Engineer: The target is the AbiEi antitoxin, a Type IV toxin-antitoxin transcriptional regulator from Candidatus Aquiluna sp. UB-MaderosW2red: MDSIVQKIRRSVARQSSDVVLRKDMLRFGSSARVDVALAQLVDIGSLIRIGRGVYAKTRKTASGDVVLEGSFWALSREALSKLGVEYEVHPLIRAWEAGETDQIPMRLIVKTATRVSRKMSVGQIGIEYVSKF

The starting nanobody, numbered sequentially, is: EVQLVESGGGLVQTGDSLRLSCAASGSLLFLLGMAWFRQAPGKQRELVARVLDSGKIFYADFAKVRFTISRDTAKQTVYLQMSSLRPEDTAVYYCAVERFGRTYWGQGTQVTVSS

This is the structural model for those sequences.
């Protein structure tokens, strides 16, 4: 007999993507029970919460450190896509990704057509949403 | 906090190959890319190759044919395979972790190519 935590762990292990959405885990139980299960997975270091209802997979390195499977920027893009948010990447970030500059972007800025209230961050660094550049 | 350890440098002859390794410890949370740079005596540090968090790869013109960058995400390690080495490749090679707002640098590993 599988607990909700065990069902979520199995589902997370089977998916190839690194972002885990709370809304997708609700198929395993009630909202309150799923929230408890997700919190347990965060507590043991299997997931990290990066925003409301948005979690990321972790892994252990060869040295035993617990780290994200992907970078915060990669996880943020995956999360926005999974949430159905259309966005444009800031021109300075695009220039970096195109190899047109060696200057490191300072901030994670995207433009969205619709207002996005969901904050996504880890520590002091987060994604910023703007209506225009 | 990120710490970087390069290895694999040394003295080799023209035409030889070397594989440089750079192991990152700590969190790569805000990673944009990992890269190899080099600095020859009396010259400015220059990009050799970069691999973005997306997996996209860039090479300097001098490196496009003879060098290959790769990344083992499970080990948080980036490699530079250097082939057909020439005396002009003699430099200190630096690993870099490039993240939003900051670049972390390794101590560098010396590569010397004798004629």

Analyst: All structures and effects on binding here are computed predictions, not measurements.

Engineer: Binder Leu31, in CDR1, hydrogen-bonds through its backbone to target Ser71. Good or bad for binding: Leu31 to Ile?

Analyst: Neither, by prediction, so the parent sequence stays. Ile31 only grazes Ser71. Binder Leu32 and Asp53 gain packing while binder Phe100 loses some, and these shifts may cancel.

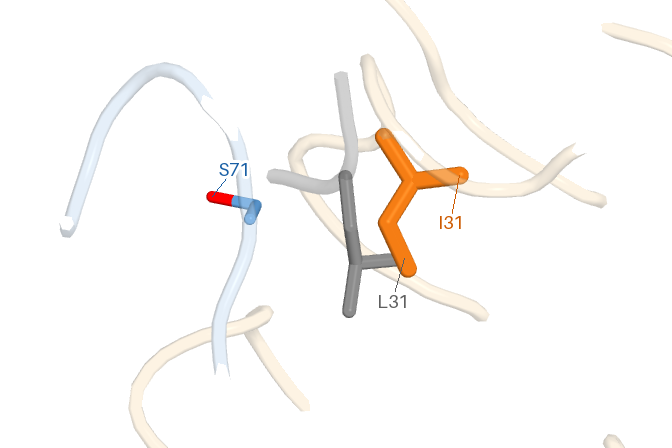
Leu31 to Ile beside target Ser71, with the old side chain gray, the new one orange and target residues blue. In every panel, a dashed line is a polar contact in that particular model; some don't hold up in repeat predictions, and the text doesn't count them.

Engineer: Binder Leu29, in CDR1, packs against target Leu68, Phe72 and Val122. Tell me whether Leu29 to Phe affects binding.

Analyst: It seems to: predicted binding improves, and this design becomes the parent sequence. Phe29 packs against target Val67, Leu68 and Val122, keeping a backbone hydrogen bond to Phe72. The larger ring probably covers this hydrophobic patch better.

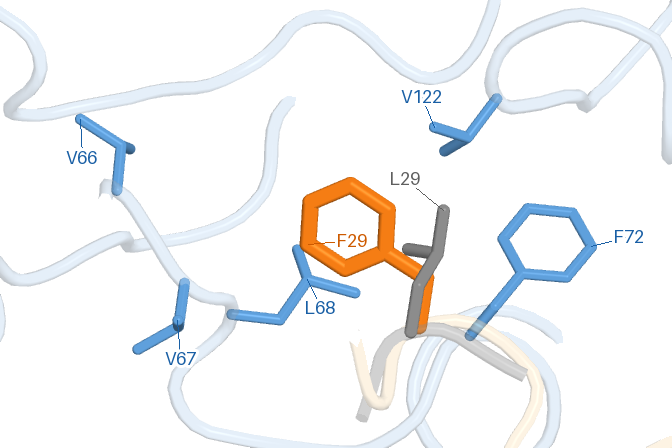
Leu29 to Phe with target Val66, Val67, Leu68, Phe72 and Val122.

Engineer: Binder Arg99, in CDR3, only brushes target Ile104, Pro105 and Ile125. True or false: Arg99 to Met strengthens binding.

Analyst: True, as modelled, and Met99 joins Phe29 in the parent sequence. It merely skims target Ile104, so contacts don't explain the gain. Removing a charge beside nonpolar residues might help.

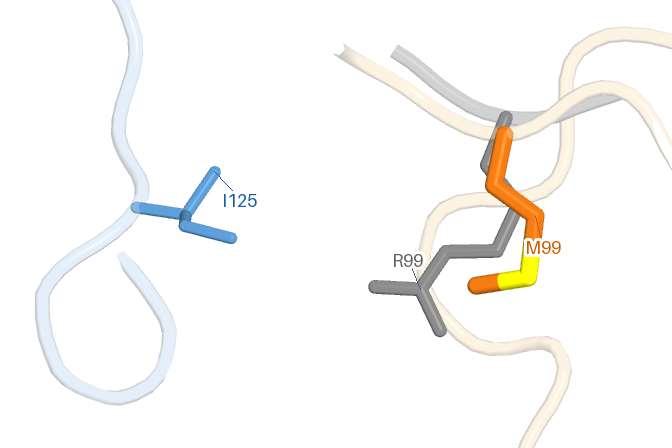
Arg99 to Met with target Ile125.

Engineer: Binder Asp53, in CDR2, packs against target Ser71 and hydrogen-bonds to it. How does Asp53 to Leu stack up against the parent sequence?

Analyst: Far behind in predicted binding. Leu53 still touches Ser71 but loses the hydrogen bond. The site likely suits a small acidic group, especially with target Arg77 nearby, which forms a salt bridge with Asp53 in the starting design.

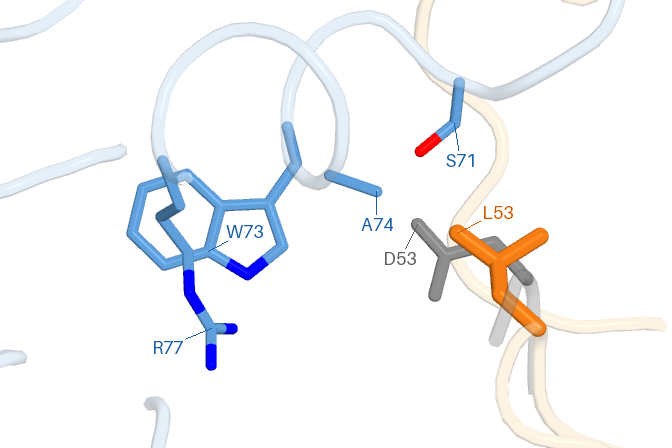
Asp53 to Leu with target Ser71, Trp73, Ala74 and Arg77.

Engineer: Binder Phe58, in CDR2, lies against target Glu97, Ala98 and Gly99. Does Phe58 to Val make the binder less effective?

Analyst: Yes, it is predicted to bind less well. Val58 reaches only Ala98, presumably because it is too short to span the stretch that the ring covers.

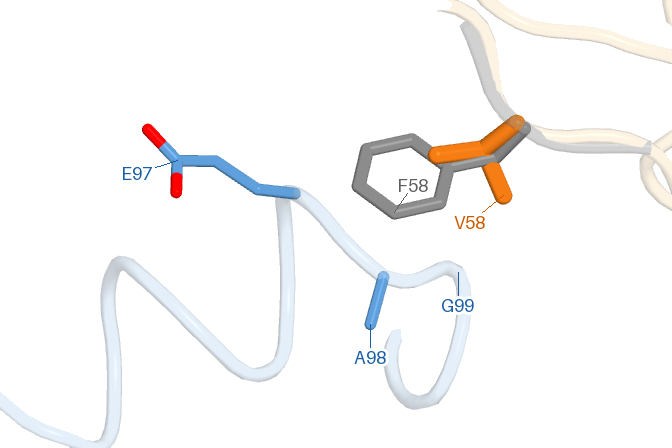
Phe58 to Val with target Glu97, Ala98 and Gly99, the old binder overlaid on the new pose.

Engineer: Binder Gly33, in CDR1, lightly touches target Trp96. I'm deciding whether to order Gly33 to Arg. Does it bind better or worse than the parent sequence?

Analyst: Much worse, according to the prediction, and the binder has no reliable placement. My inference is that a long, charged side chain has no room beside Trp96, which binder Leu32, Arg50, Leu52 and Glu98 already surround.

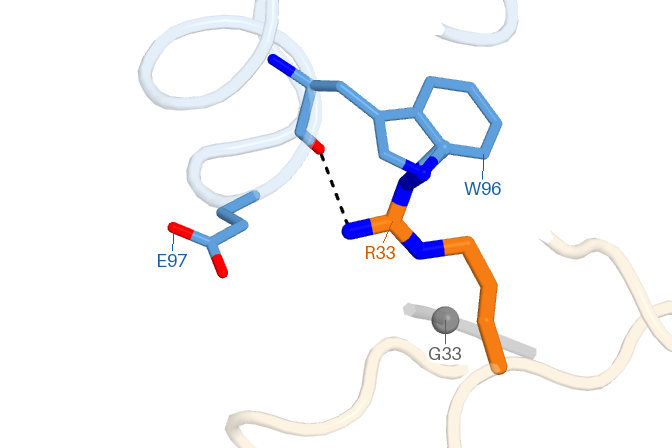
Gly33 to Arg with target Trp96 and Glu97.

Engineer: Back to the binder's ring on target Glu97, Ala98 and Gly99. Good or bad for binding: Phe58 to Ala?

Analyst: Bad, as computed. Ala58 makes only glancing contact with Glu97. Binder Asp53 gains a salt bridge to target Arg77 while losing its packing on Ser71, but that apparently cannot make up for the missing ring.

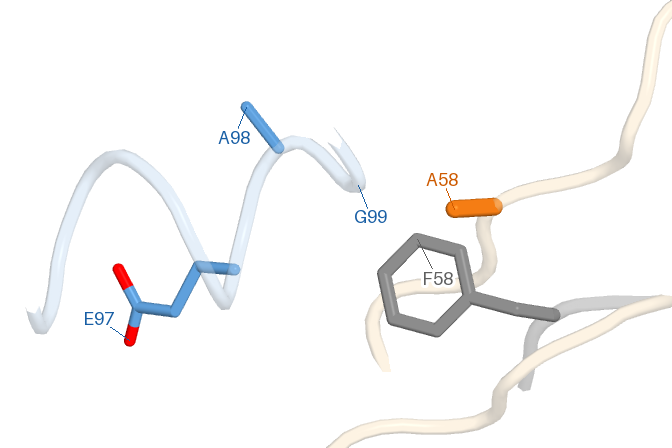
Phe58 to Ala with target Glu97, Ala98 and Gly99.

Engineer: At that same position and target stretch, tell me whether Phe58 to Ser affects binding.

Analyst: It seems to: predicted binding falls sharply. Ser58 holds no lasting contact with the target, though the salt bridge from binder Asp53 to target Arg77 appears again. Together with Val and Ala, this suggests a need for broad nonpolar surface, with a small polar group the poorest substitute.

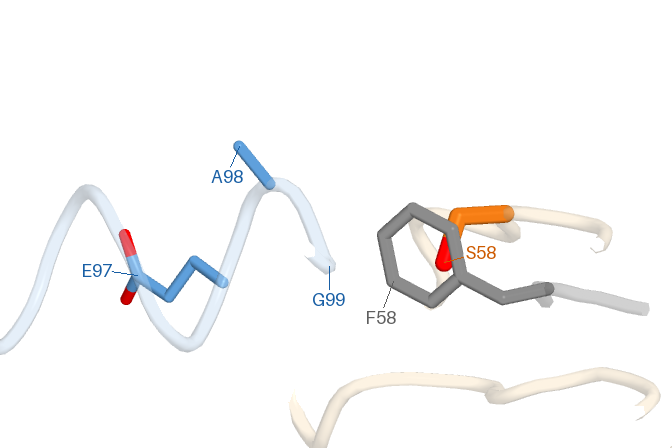
Phe58 to Ser with target Glu97, Ala98 and Gly99.

Engineer: Binder Phe100, in CDR3, rests on target Met106, Arg107, Leu108 and Ile125. True or false: Phe100 to Gln strengthens binding.

Analyst: False; predicted binding is essentially unchanged, so Phe100 stays. Gln100 packs against just Met106 and Leu108 but adds a hydrogen bond to the Met106 backbone, which may offset the lost packing.

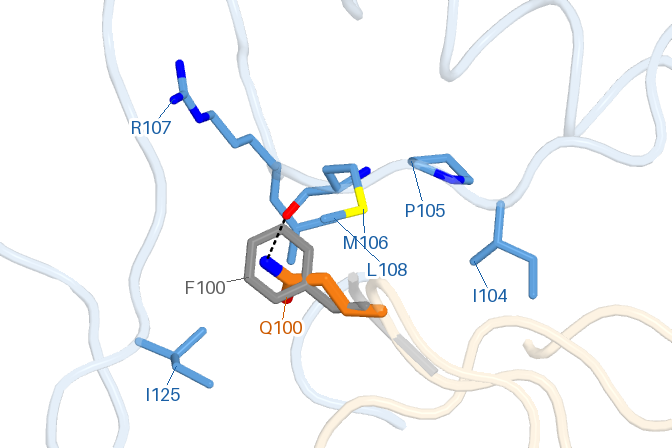
Phe100 to Gln with target Ile104, Pro105, Met106, Arg107, Leu108 and Ile125.

Engineer: Starting again from Phe on those target residues, how does Phe100 to His compare with the parent sequence?

Analyst: Roughly level in the predictions, and it isn't carried forward. His100 keeps the same packing partners and also hydrogen-bonds to the target's Met106 backbone. The site seems to accept polar side chains, though the added bond brings no evident gain.

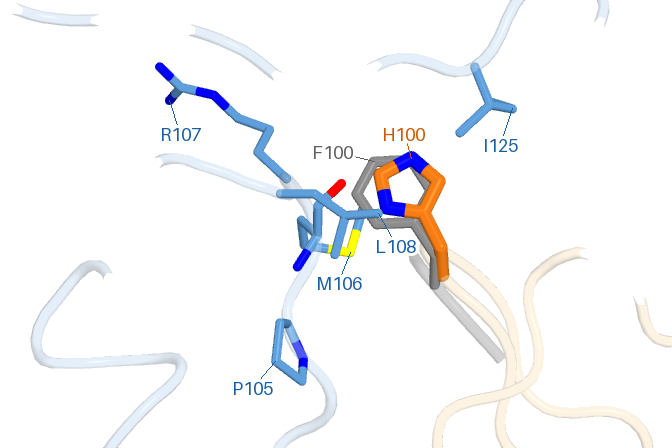
Phe100 to His with target Pro105, Met106, Arg107, Leu108 and Ile125.

Engineer: Binder Phe30, in CDR1, packs against target Phe72, Val122 and Ile125. Does Phe30 to Gly make the binder less effective?

Analyst: No, it is predicted to be more effective, and Gly30 enters the parent sequence alongside Phe29 and Met99. It hardly touches target Ile125, while binder Phe100 regains packing on target Ile93. Losing so much contact doesn't explain an improvement, but glycine may relieve crowding or let the loop settle.

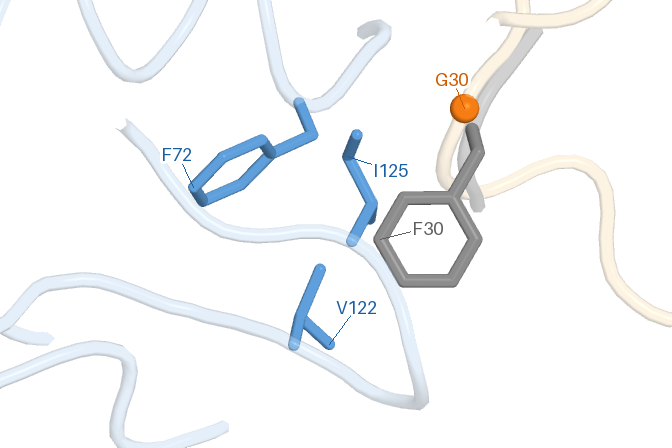
Phe30 to Gly with target Phe72, Val122 and Ile125.

Engineer: Binder Gly101, in CDR3, shares a backbone hydrogen bond with target Pro105. If I order Gly101 to Tyr, should I expect better or worse binding?

Analyst: Worse; modelled binding drops. The hydrogen bond disappears, and Tyr101 only brushes target Pro105 and Met106. Binder Phe100 also loses its packing on target Trp73, Ile93 and Pro105. Glycine probably allows a close backbone approach that seats its neighbor.

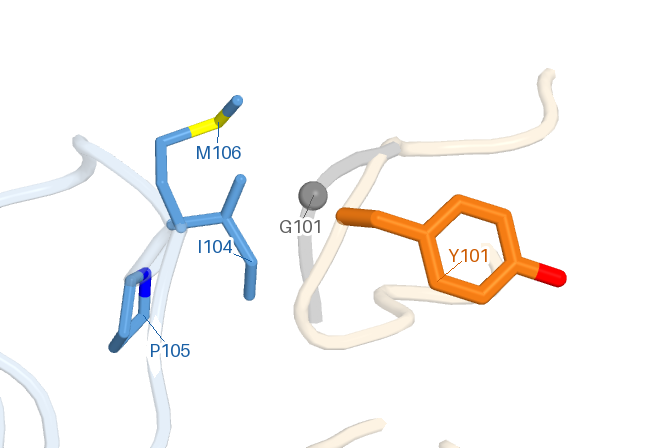
Gly101 to Tyr with target Ile104, Pro105 and Met106.

Engineer: Binder Asp53 still hydrogen-bonds to target Ser71. Good or bad for binding: Asp53 to Gln?

Analyst: Very bad, by prediction, with no dependable binding pose. Gln can form hydrogen bonds yet fares poorly, as Leu does, so polarity alone seems insufficient. Aspartate's short reach, its charge or both may matter.

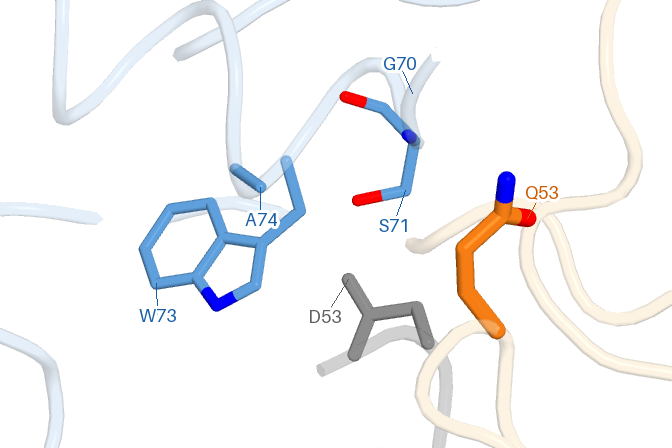
Asp53 to Gln with target Gly70, Ser71, Trp73 and Ala74.

Engineer: Binder Arg50, in CDR2, lies against target Trp96 and forms a salt bridge with target Asp102. Tell me whether Arg50 to Phe affects binding.

Analyst: It seems to: computed binding weakens greatly, and the binder's position becomes uncertain. Phe cannot pair with Asp102, so the likely loss is an anchor that combines charge pairing with packing.

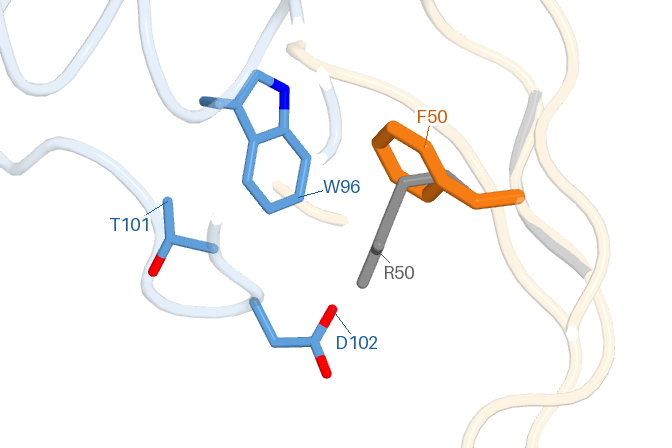
Arg50 to Phe with target Trp96, Thr101 and Asp102, the variant overlaid on the earlier design's pose.

Engineer: Binder Met99 makes only faint contact with target Ile104 and Pro105. True or false: Met99 to Tyr strengthens binding.

Analyst: False; predicted binding gets weaker. Tyr99 touches the same residues just as lightly, so the contacts offer no explanation.

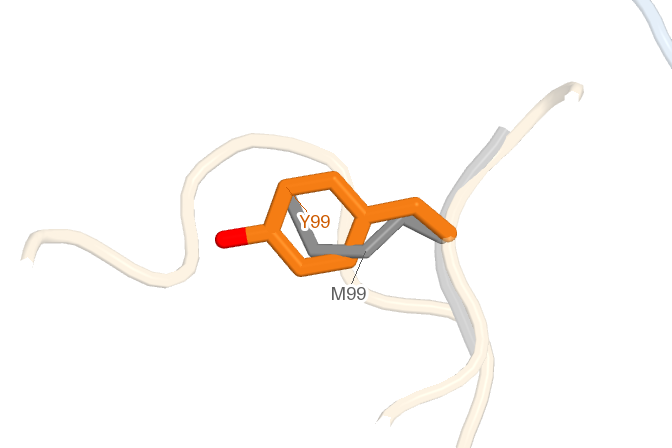
Met99 to Tyr, with no target residue close enough to be drawn.

Engineer: Which design is best overall?

Analyst: The one combining Leu29 to Phe, Phe30 to Gly and Arg99 to Met. It is predicted to bind far better than the starting design, with a confidently modelled interface: EVQLVESGGGLVQTGDSLRLSCAASGSLFGLLGMAWFRQAPGKQRELVARVLDSGKIFYADFAKVRFTISRDTAKQTVYLQMSSLRPEDTAVYYCAVEMFGRTYWGQGTQVTVSS

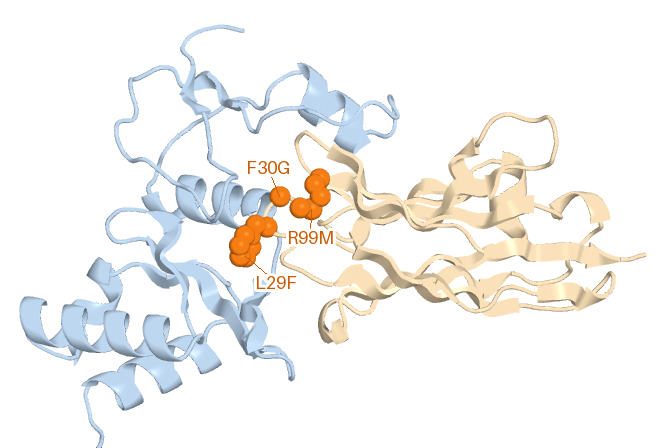
The final complex, with the target pale blue, the binder pale orange and the substituted side chains as orange spheres.

Engineer: What does this target want from a binder?

Analyst: The predictions favor an aromatic Phe29 on the target's Leu68 and Val122 patch, and a broad Phe58 over target Ala98 and Gly99. They also favor specific charged residues: Arg50 against target Trp96 and Asp102, and Asp53 at target Ser71. Binder position 100 packs widely around target Met106 and Leu108, but accepts Phe, His or Gln. At position 99, Met is preferred to Arg or Tyr.

They favor Gly at binder positions 30, 33 and 101, where the bulky residues tried do worse. Avoid adding bulk there, shrinking Phe58, or replacing Arg50 or Asp53 with neutral side chains.